# Tuning a minibinder against a Nocardioides PTS EIIA domain

The starting design was a 69-residue helical minibinder aimed at a PTS EIIA type-2 domain-containing protein from Nocardioides. Plausible as they may look, all structures and binding effects here were predicted rather than measured.

Target: MNTSSPVSTPDIASLDQDLGADGAAVIRSLAGLLHDAGRISDVDVFVDAALAREALGSTVLPGGLAMPHARSHAVSTSSVAVARLAEPVTFSSGSEPVRLVLLIAAPGDDSAGYLALLQKIATACVKFGFVSDLSDARTPEALAELVNQAVGSR

Starting binder: NEYLEKQFEHFLKEVDKYDEEELRKLFPSDEDFEEFKKLVKKARSNPGKYKLFRAEDLARMYALFFVLV

Backbone model:
């Protein structure tokens, strides 16, 4: 039985919902889930950090997936909010439309944990099987479990 | 693997948006930067030989790029 805090949970997974018309709106919607689940203390602070990171270079990958991310003092525990969007969303001008979003949040004092988490998520995202499984998921629990498996026992 | 090739091509195009001075500033050490450059150069010289490259190595360099960019 796993008693450690998983990086994702059904409370921070969103299946086939409208989370907004652009990347900033989608990121804010997912940060709201993180806040409501007690994973971050300040939505505005975290969103500002994630948008500042996205402005340095898009996290949109081929195949309709985005990995917005930030390390912030507003984050109390490492978390991945996962979403399959109801309709593809253009995150920013010139980007491929996005259907799958992994919003990665890490505590400000854990640079090593942040890099490790990003590496595990990126490893999963470059494998077609992971993206296919997210696209086939039928519940928020399935989305969260796929993420947890990708970062836990690999 | 066509999906993986698309990810790899995208990664190289993103790296190409930065000149060497800009890229160097993104890495914490010269050793990390030189390793990154060697991997990118080898990948550019050997298109289609992905199965000889370990996915974990490419994902590690990709993740480092995301953290620094």
């Amino acid at each position: 039985m796993n008693t450690s805090s998983p990086v994702s949970t059904p409370d921070i997974a969103s299946l086939d919902q409208d989370l907004g018309a652009d990347g900033a709106a989608v990121i804010r919607s997912l940060a709201g889930l993180l806040h409501d689940a007690g994973r971050i203390s300040d939505v505005d602070v975290f969103v500002d950090a994630a948008l500042a990171r996205e402005a340095l270079g898009s996290t949109v990958l081929p195949g309709g997936l985005a990995m917005p991310h930030a390390r912030s003092h507003a984050v109390s525990t490492s978390s991945v909010a996962v979403a399959r969007l109801a309709e593809p969303v253009t995150f920013s001008s010139g980007s491929e439309p996005v259907r799958l979003v992994l919003l990665i949040a890490a505590p400000g004092d854990d640079s090593a944990g942040y890099l490790a988490l990003l590496q595990k998520i990126a490893t999963a995202c470059v494998k077609f099987g992971f993206v296919s499984d997210l696209s086939d998921a039928r519940t928020p629990e399935a989305l969260a479990e796929l993420v947890n498996q990708a970062v836990g026992s690999r | 693997n066509e999906y993986l090739e698309k990810q790899f091509e995208h990664f190289l195009k993103e790296v190409d948006k930065y000149d060497e001075e800009e890229l160097r500033k993104l890495f914490p050490s010269d050793e990390d930067f030189e390793e990154f450059k060697k991997l990118v150069k080898k990948a550019r010289s050997n298109p289609g030989k992905y199965k000889l490259f370990r996915a974990e190595d490419l994902a590690r360099m990709y993740a480092l790029f995301f953290v620094l960019v």

On binder helix 1, Y3, Q7 and H10 hydrogen-bonded to the target backbone at C125, P62 and V60, respectively, while loop residue Y18 reached the backbone of target L56. Helix 4 supplied a greasy face, with Y62 against target L61 and V126, F66 against target L61, M67 and H69, and V67 against target L115 and L118.

Each round mutated the best design so far, called the template. Mutations always refer to the binder.

## Round 1: Q7L/F66I/V69A

Q7L/F66I/V69A ranked lower than the starting design, which remained the template. No reliable pose emerged. Leucine cannot make Q7's side-chain hydrogen bond, and isoleucine lacks F66's broad ring, so either loss could have mattered. V69 had only grazed the target.

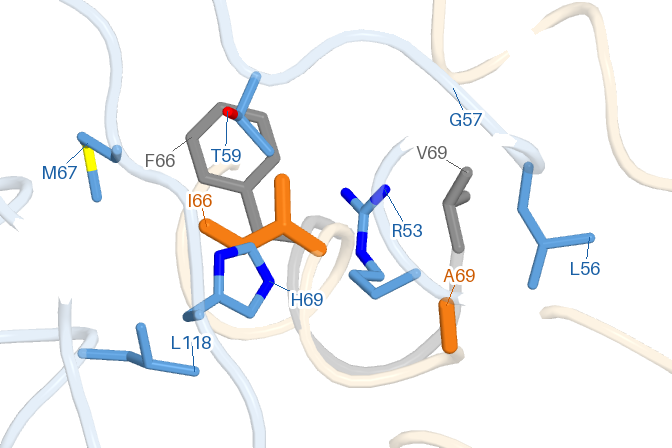
F66I and V69A near target R53, M67 and H69, with old side chains gray, new ones orange and target residues blue. Here and below, any dashes link polar atoms that lie close in one sampled model; the discussion ignores those that don't recur across predictions.

## Round 2: K6R/A59G/V67A

With K6R/A59G/V67A, predicted affinity rose, making this the template. R6 only brushed the target around P62, and both smaller helix 4 residues made light contact. Nearby, binder R60 gained a hydrogen bond to target Q119, and binder Y62 and A63 met target A122 and L115. Trimming side chains may have let the helix settle better.

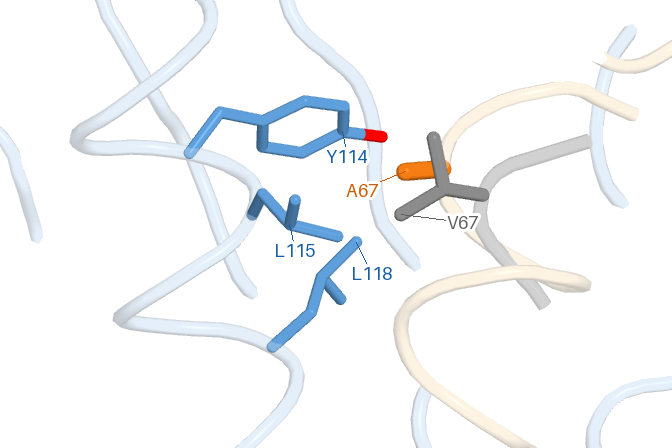
V67A beside target Y114, L115 and L118.

## Round 3: L4F/S29D

L4F/S29D strengthened the modelled interaction and was kept. F4 lay on target V126 as leucine had, offering a broader nonpolar surface, while loop position 29 made no lasting contact. Binder Y62 shifted from target A122 to V126, A63 moved from target L115 to L118, and binder L64 took up L115. The ring is a plausible contributor but was never tested alone.

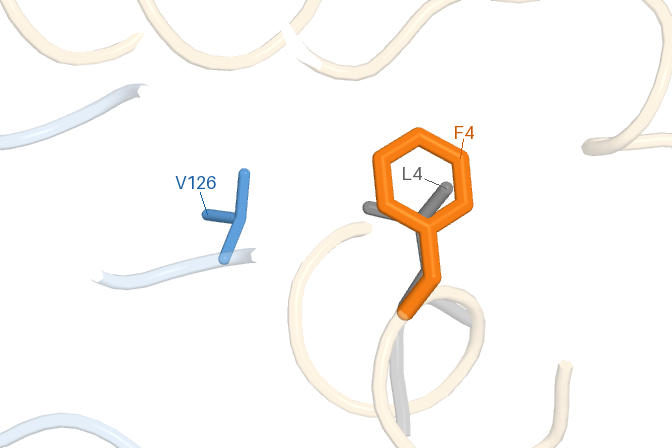
L4F next to target V126.

## Round 4: F4W/R6Y/Q7D

F4W/R6Y/Q7D was predicted to be very harmful and was dropped. The pose became uncertain. Larger rings may have crowded target V126 and P62, and aspartate, shorter and negatively charged, cannot ordinarily donate a hydrogen bond to the P62 backbone as glutamine can.

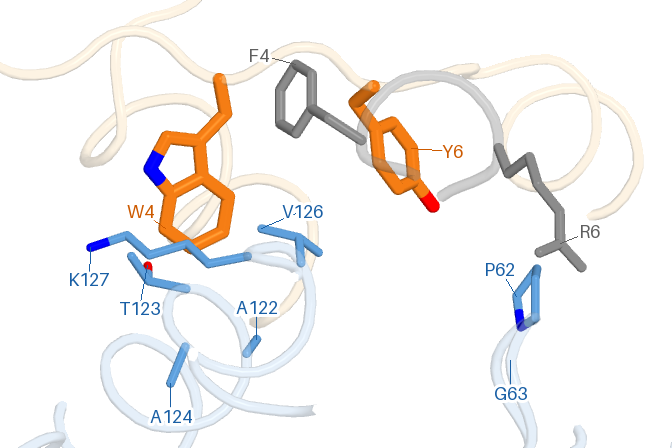
F4W and R6Y laid onto the template's pose, near target P62 and V126.

## Round 5: Q7F/H10F/V69Q

Predicted affinity fell sharply with Q7F/H10F/V69Q, so the template stood. Both new rings touched target P62, and F7 also reached L61, C125 and V126, but the hydrogen bonds to the P62 and V60 backbone disappeared. Binder Q69 rested on target L56, while binder Y62 lost target V126. Extra nonpolar contact apparently did not make up for the losses.

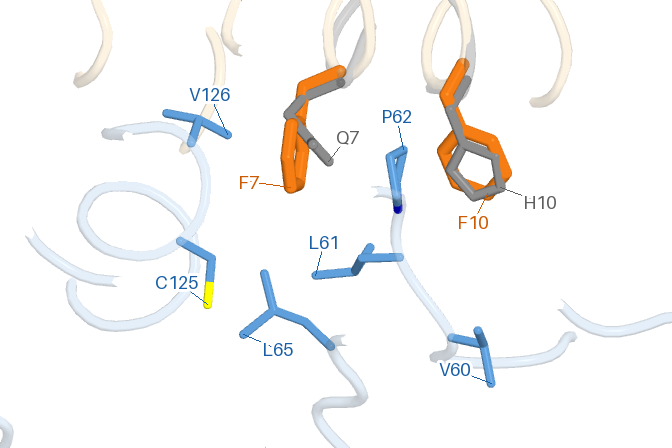
Q7F and H10F beside target V60, P62 and V126.

## Round 6: L64F/A67P

L64F/A67P weakened the modelled interaction and was discarded. F64 lost leucine's contact with target L115, and binder R60 no longer bonded to target Q119. P67 did sit against target L115 and L118, but proline lacks a backbone amide hydrogen and may have distorted the end of helix 4.

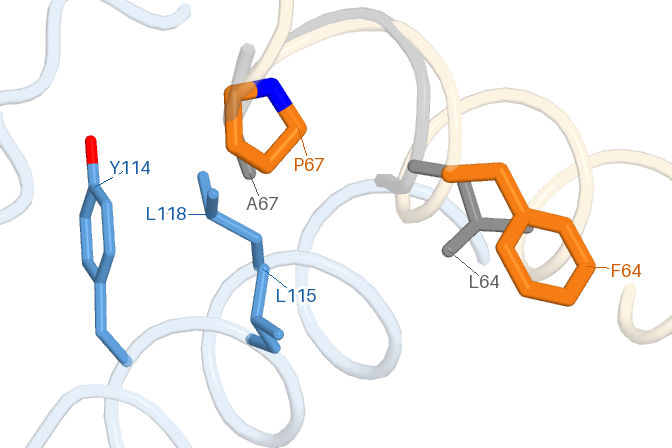
A67P and L64F near target Y114, L115 and L118.

## Round 7: Y3L/H10I/A67I

Y3L/H10I/A67I ranked far lower and was set aside. With no trustworthy pose, the cause is unclear. Y3 had bonded to the backbone of target C125 while covering V126, K127 and F128, a double role leucine cannot fill. The isoleucines removed another hydrogen-bonding group and restored bulk at position 67.

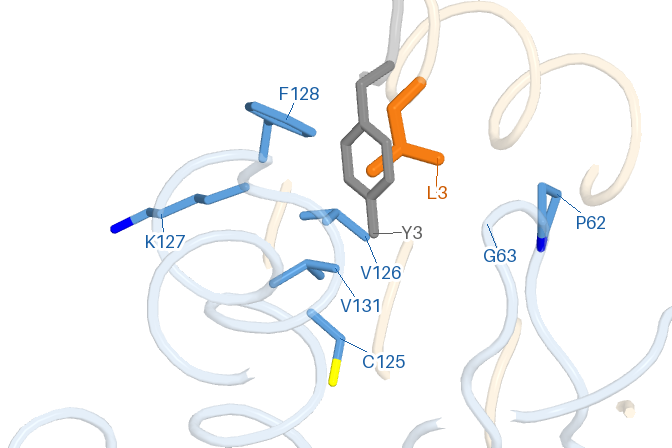
Y3L laid onto the template's pose, near target C125, V126, K127 and F128.

## Round 8: R6Q/H10F/L58F

R6Q/H10F/L58F left predicted affinity about level, and the template stayed. Q6 loosened against target P62, and F10 kept that contact without the bond to V60. F58 extended from target V126 to A122, and binder Y62 shifted toward target M67, L118 and A122. H10's hydrogen bond thus seemed dispensable here, perhaps offset by the new packing.

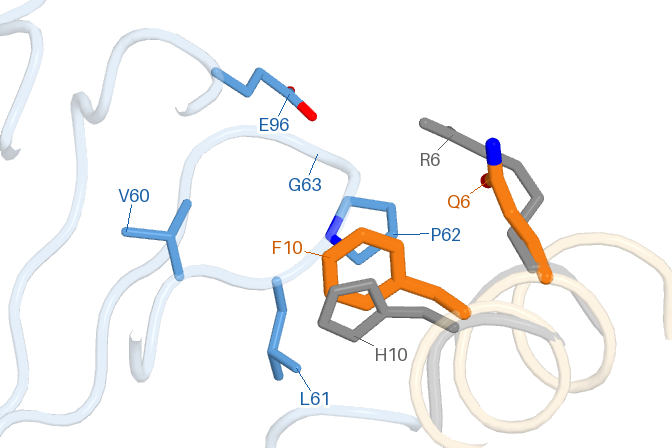
H10F and R6Q near target V60, P62 and E96.

## Round 9: D30E/K37R/A55P

D30E/K37R/A55P was predicted to be helpful and became the template. The helix 3 mutations preserved charge and made no lasting target contact. P55 lay against target K127, as alanine had. Proline often suits the start of a helix and may have steadied helix 4, though the contacts do not explain the gain.

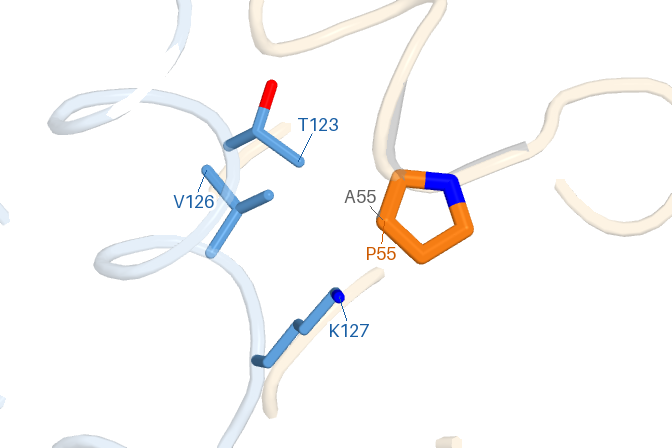
A55P beside target T123, V126 and K127.

## Round 10: E9D/P28T/V69Q

The modelled interaction grew stronger with E9D/P28T/V69Q, which was carried forward. None of the new residues held onto the target, and position 69 gave up a backbone hydrogen bond to target R53. However, binder E56 formed a salt bridge with target K127, so the benefit may have been indirect.

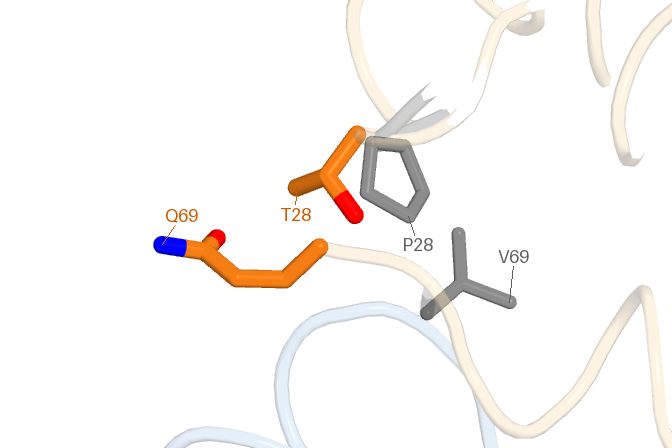
V69Q and P28T, with the old binder laid onto the new pose and no target residue close enough to draw.

## Round 11: F8L/D32E/D57E

F8L/D32E/D57E lowered predicted affinity and was not kept. Position 32 skimmed target L115 before and after, and the others stayed off the interface. The contacts offer no explanation, although shrinking F8 might have loosened the binder's own packing.

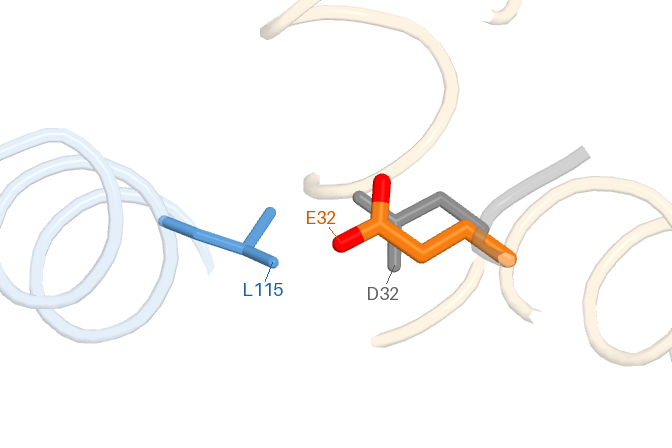
D32E near target L115.

## Round 12: E20D/D32E

E20D/D32E ranked far below the template, which was retained. No dependable pose was found. Both mutations kept their charge, E20 on helix 2 had no stable target contact, and D32 had only grazed target L115, leaving the drop unexplained.

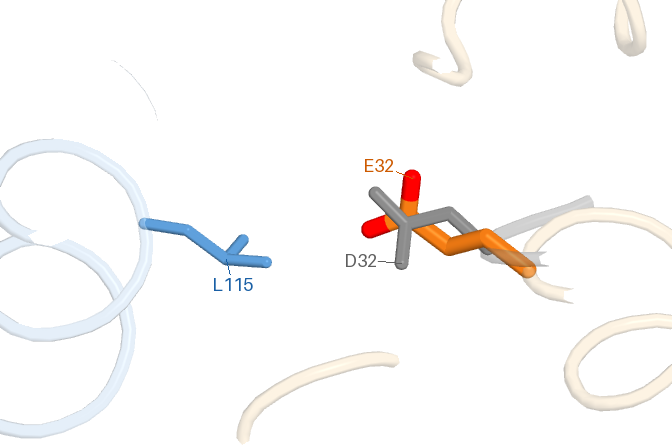
D32E laid onto the template's pose, near target L115.

## Round 13: E20D/F36L/R54T

E20D/F36L/R54T was predicted to be harmless, without displacing the template. None of these positions engaged the target before or after. E20D was therefore tolerable in this combination.

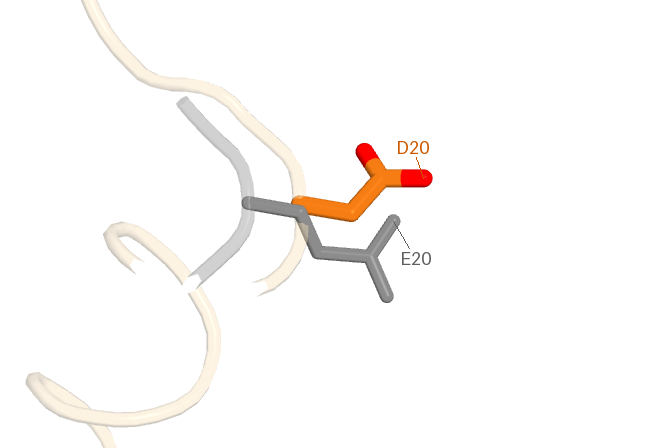
E20D, with no target residue close enough to draw.

## Round 14: A63L/L68M

A63L/L68M made the modelled interaction much weaker and was rejected. L63 added target L115 to alanine's contacts with L118 and Q119, while M68 stayed clear. Meanwhile binder L64 lost target L115, binder F66 lost its backbone bond to target H69, and the salt bridge to target K127 broke. The larger residue at 63 may have wedged helix 4 out of place.

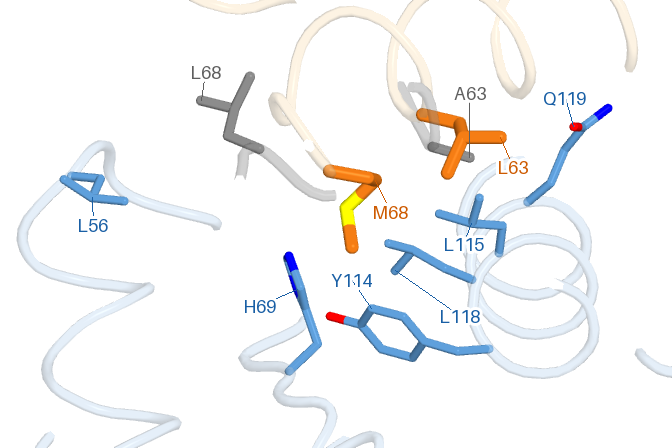
A63L and L68M near target H69, L115, L118 and Q119.

## Round 15: K13R/E31G/D32E

K13R/E31G/D32E ranked about the same, leaving the template unchanged. Positions 13 and 31 stayed off the target, and E32 skimmed target L115. The salt bridge between binder E56 and target K127 vanished, suggesting that it was not essential.

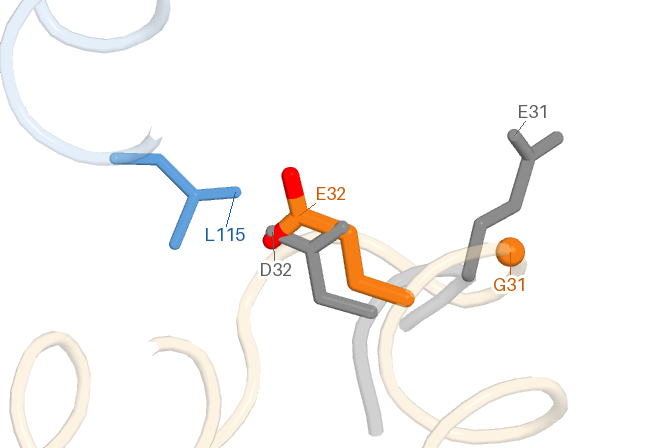
D32E and E31G near target L115.

## Round 16: H10L/Y62I

With H10L/Y62I, predicted affinity fell, and the template held. L10 still touched target P62 but could not bond to V60, and I62 traded target L61 and V126 for A122. Binder Y18 also lost its bond to target L56, though binder F66 and L68 gained packing. Since round 8 tolerated losing H10, the missing tyrosine ring is the likelier cause.

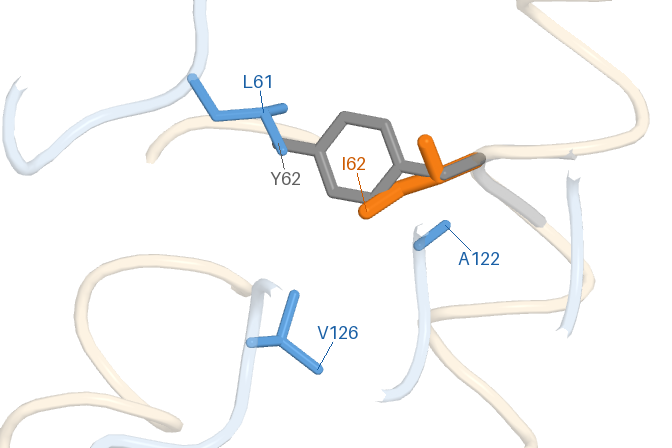
Y62I among target L61, A122 and V126.

## Round 17: E5R/D32E/S45A

E5R/D32E/S45A was predicted to be strongly harmful and was abandoned. The binder had no convincing pose. Neither E5 nor S45 had held the target, and D32E was tolerated in round 15. The charge reversal on helix 1 is a suspect, but the contacts give no answer.

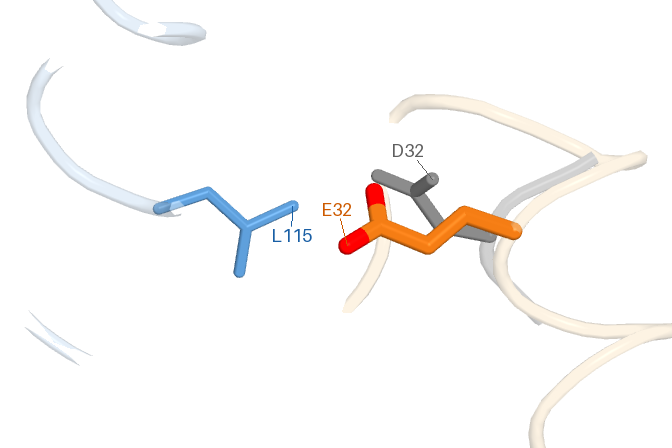
D32E laid onto the template's pose, near target L115.

## The resulting design

The round 10 design was the overall best, ranking far higher than the start with a confidently predicted interface. It combined L4F/K6R/E9D/P28T/S29D/D30E/K37R/A55P/A59G/V67A/V69Q.

Final binder: NEYFERQFDHFLKEVDKYDEEELRKLFTDEEDFEEFRKLVKKARSNPGKYKLFRPEDLGRMYALFFALQ

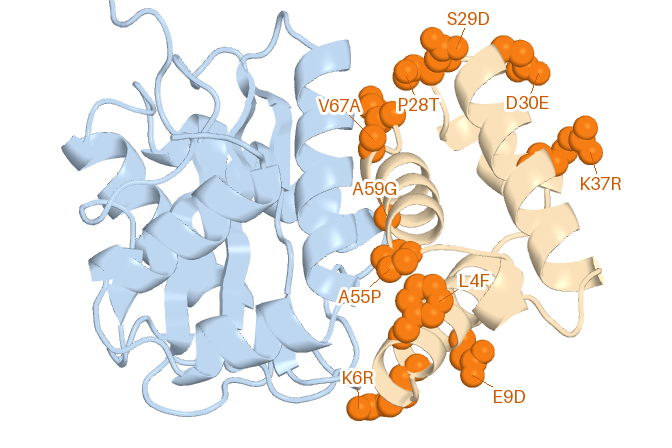
The final complex, with the target pale blue, the binder pale orange and side chains that differ from the start as orange spheres.

## What this target wants

The predictions favor a helix 1 that combines packing with hydrogen bonds to the target backbone: tyrosine at 3 for target C125, glutamine at 7 for target P62, and phenylalanine at 4 over target V126. Binder H10 and Y18 add bonds to target V60 and L56, though H10 appears more negotiable.

On helix 4, they favor aromatics at 62 and 66 against target L61, V126, M67 and H69, leucine at 64 against target L115, and small residues at 59, 63 and 67. Binder R60 and E56 offer polar partners for target Q119 and K127, with proline at 55 starting the helix.

The predictions argue against replacing binder Y3, Q7, Y62 or F66, or adding bulk at 63, 64 or 67. Because every round combined mutations, these preferences are inferences, and even mild changes away from the interface need checking in combination.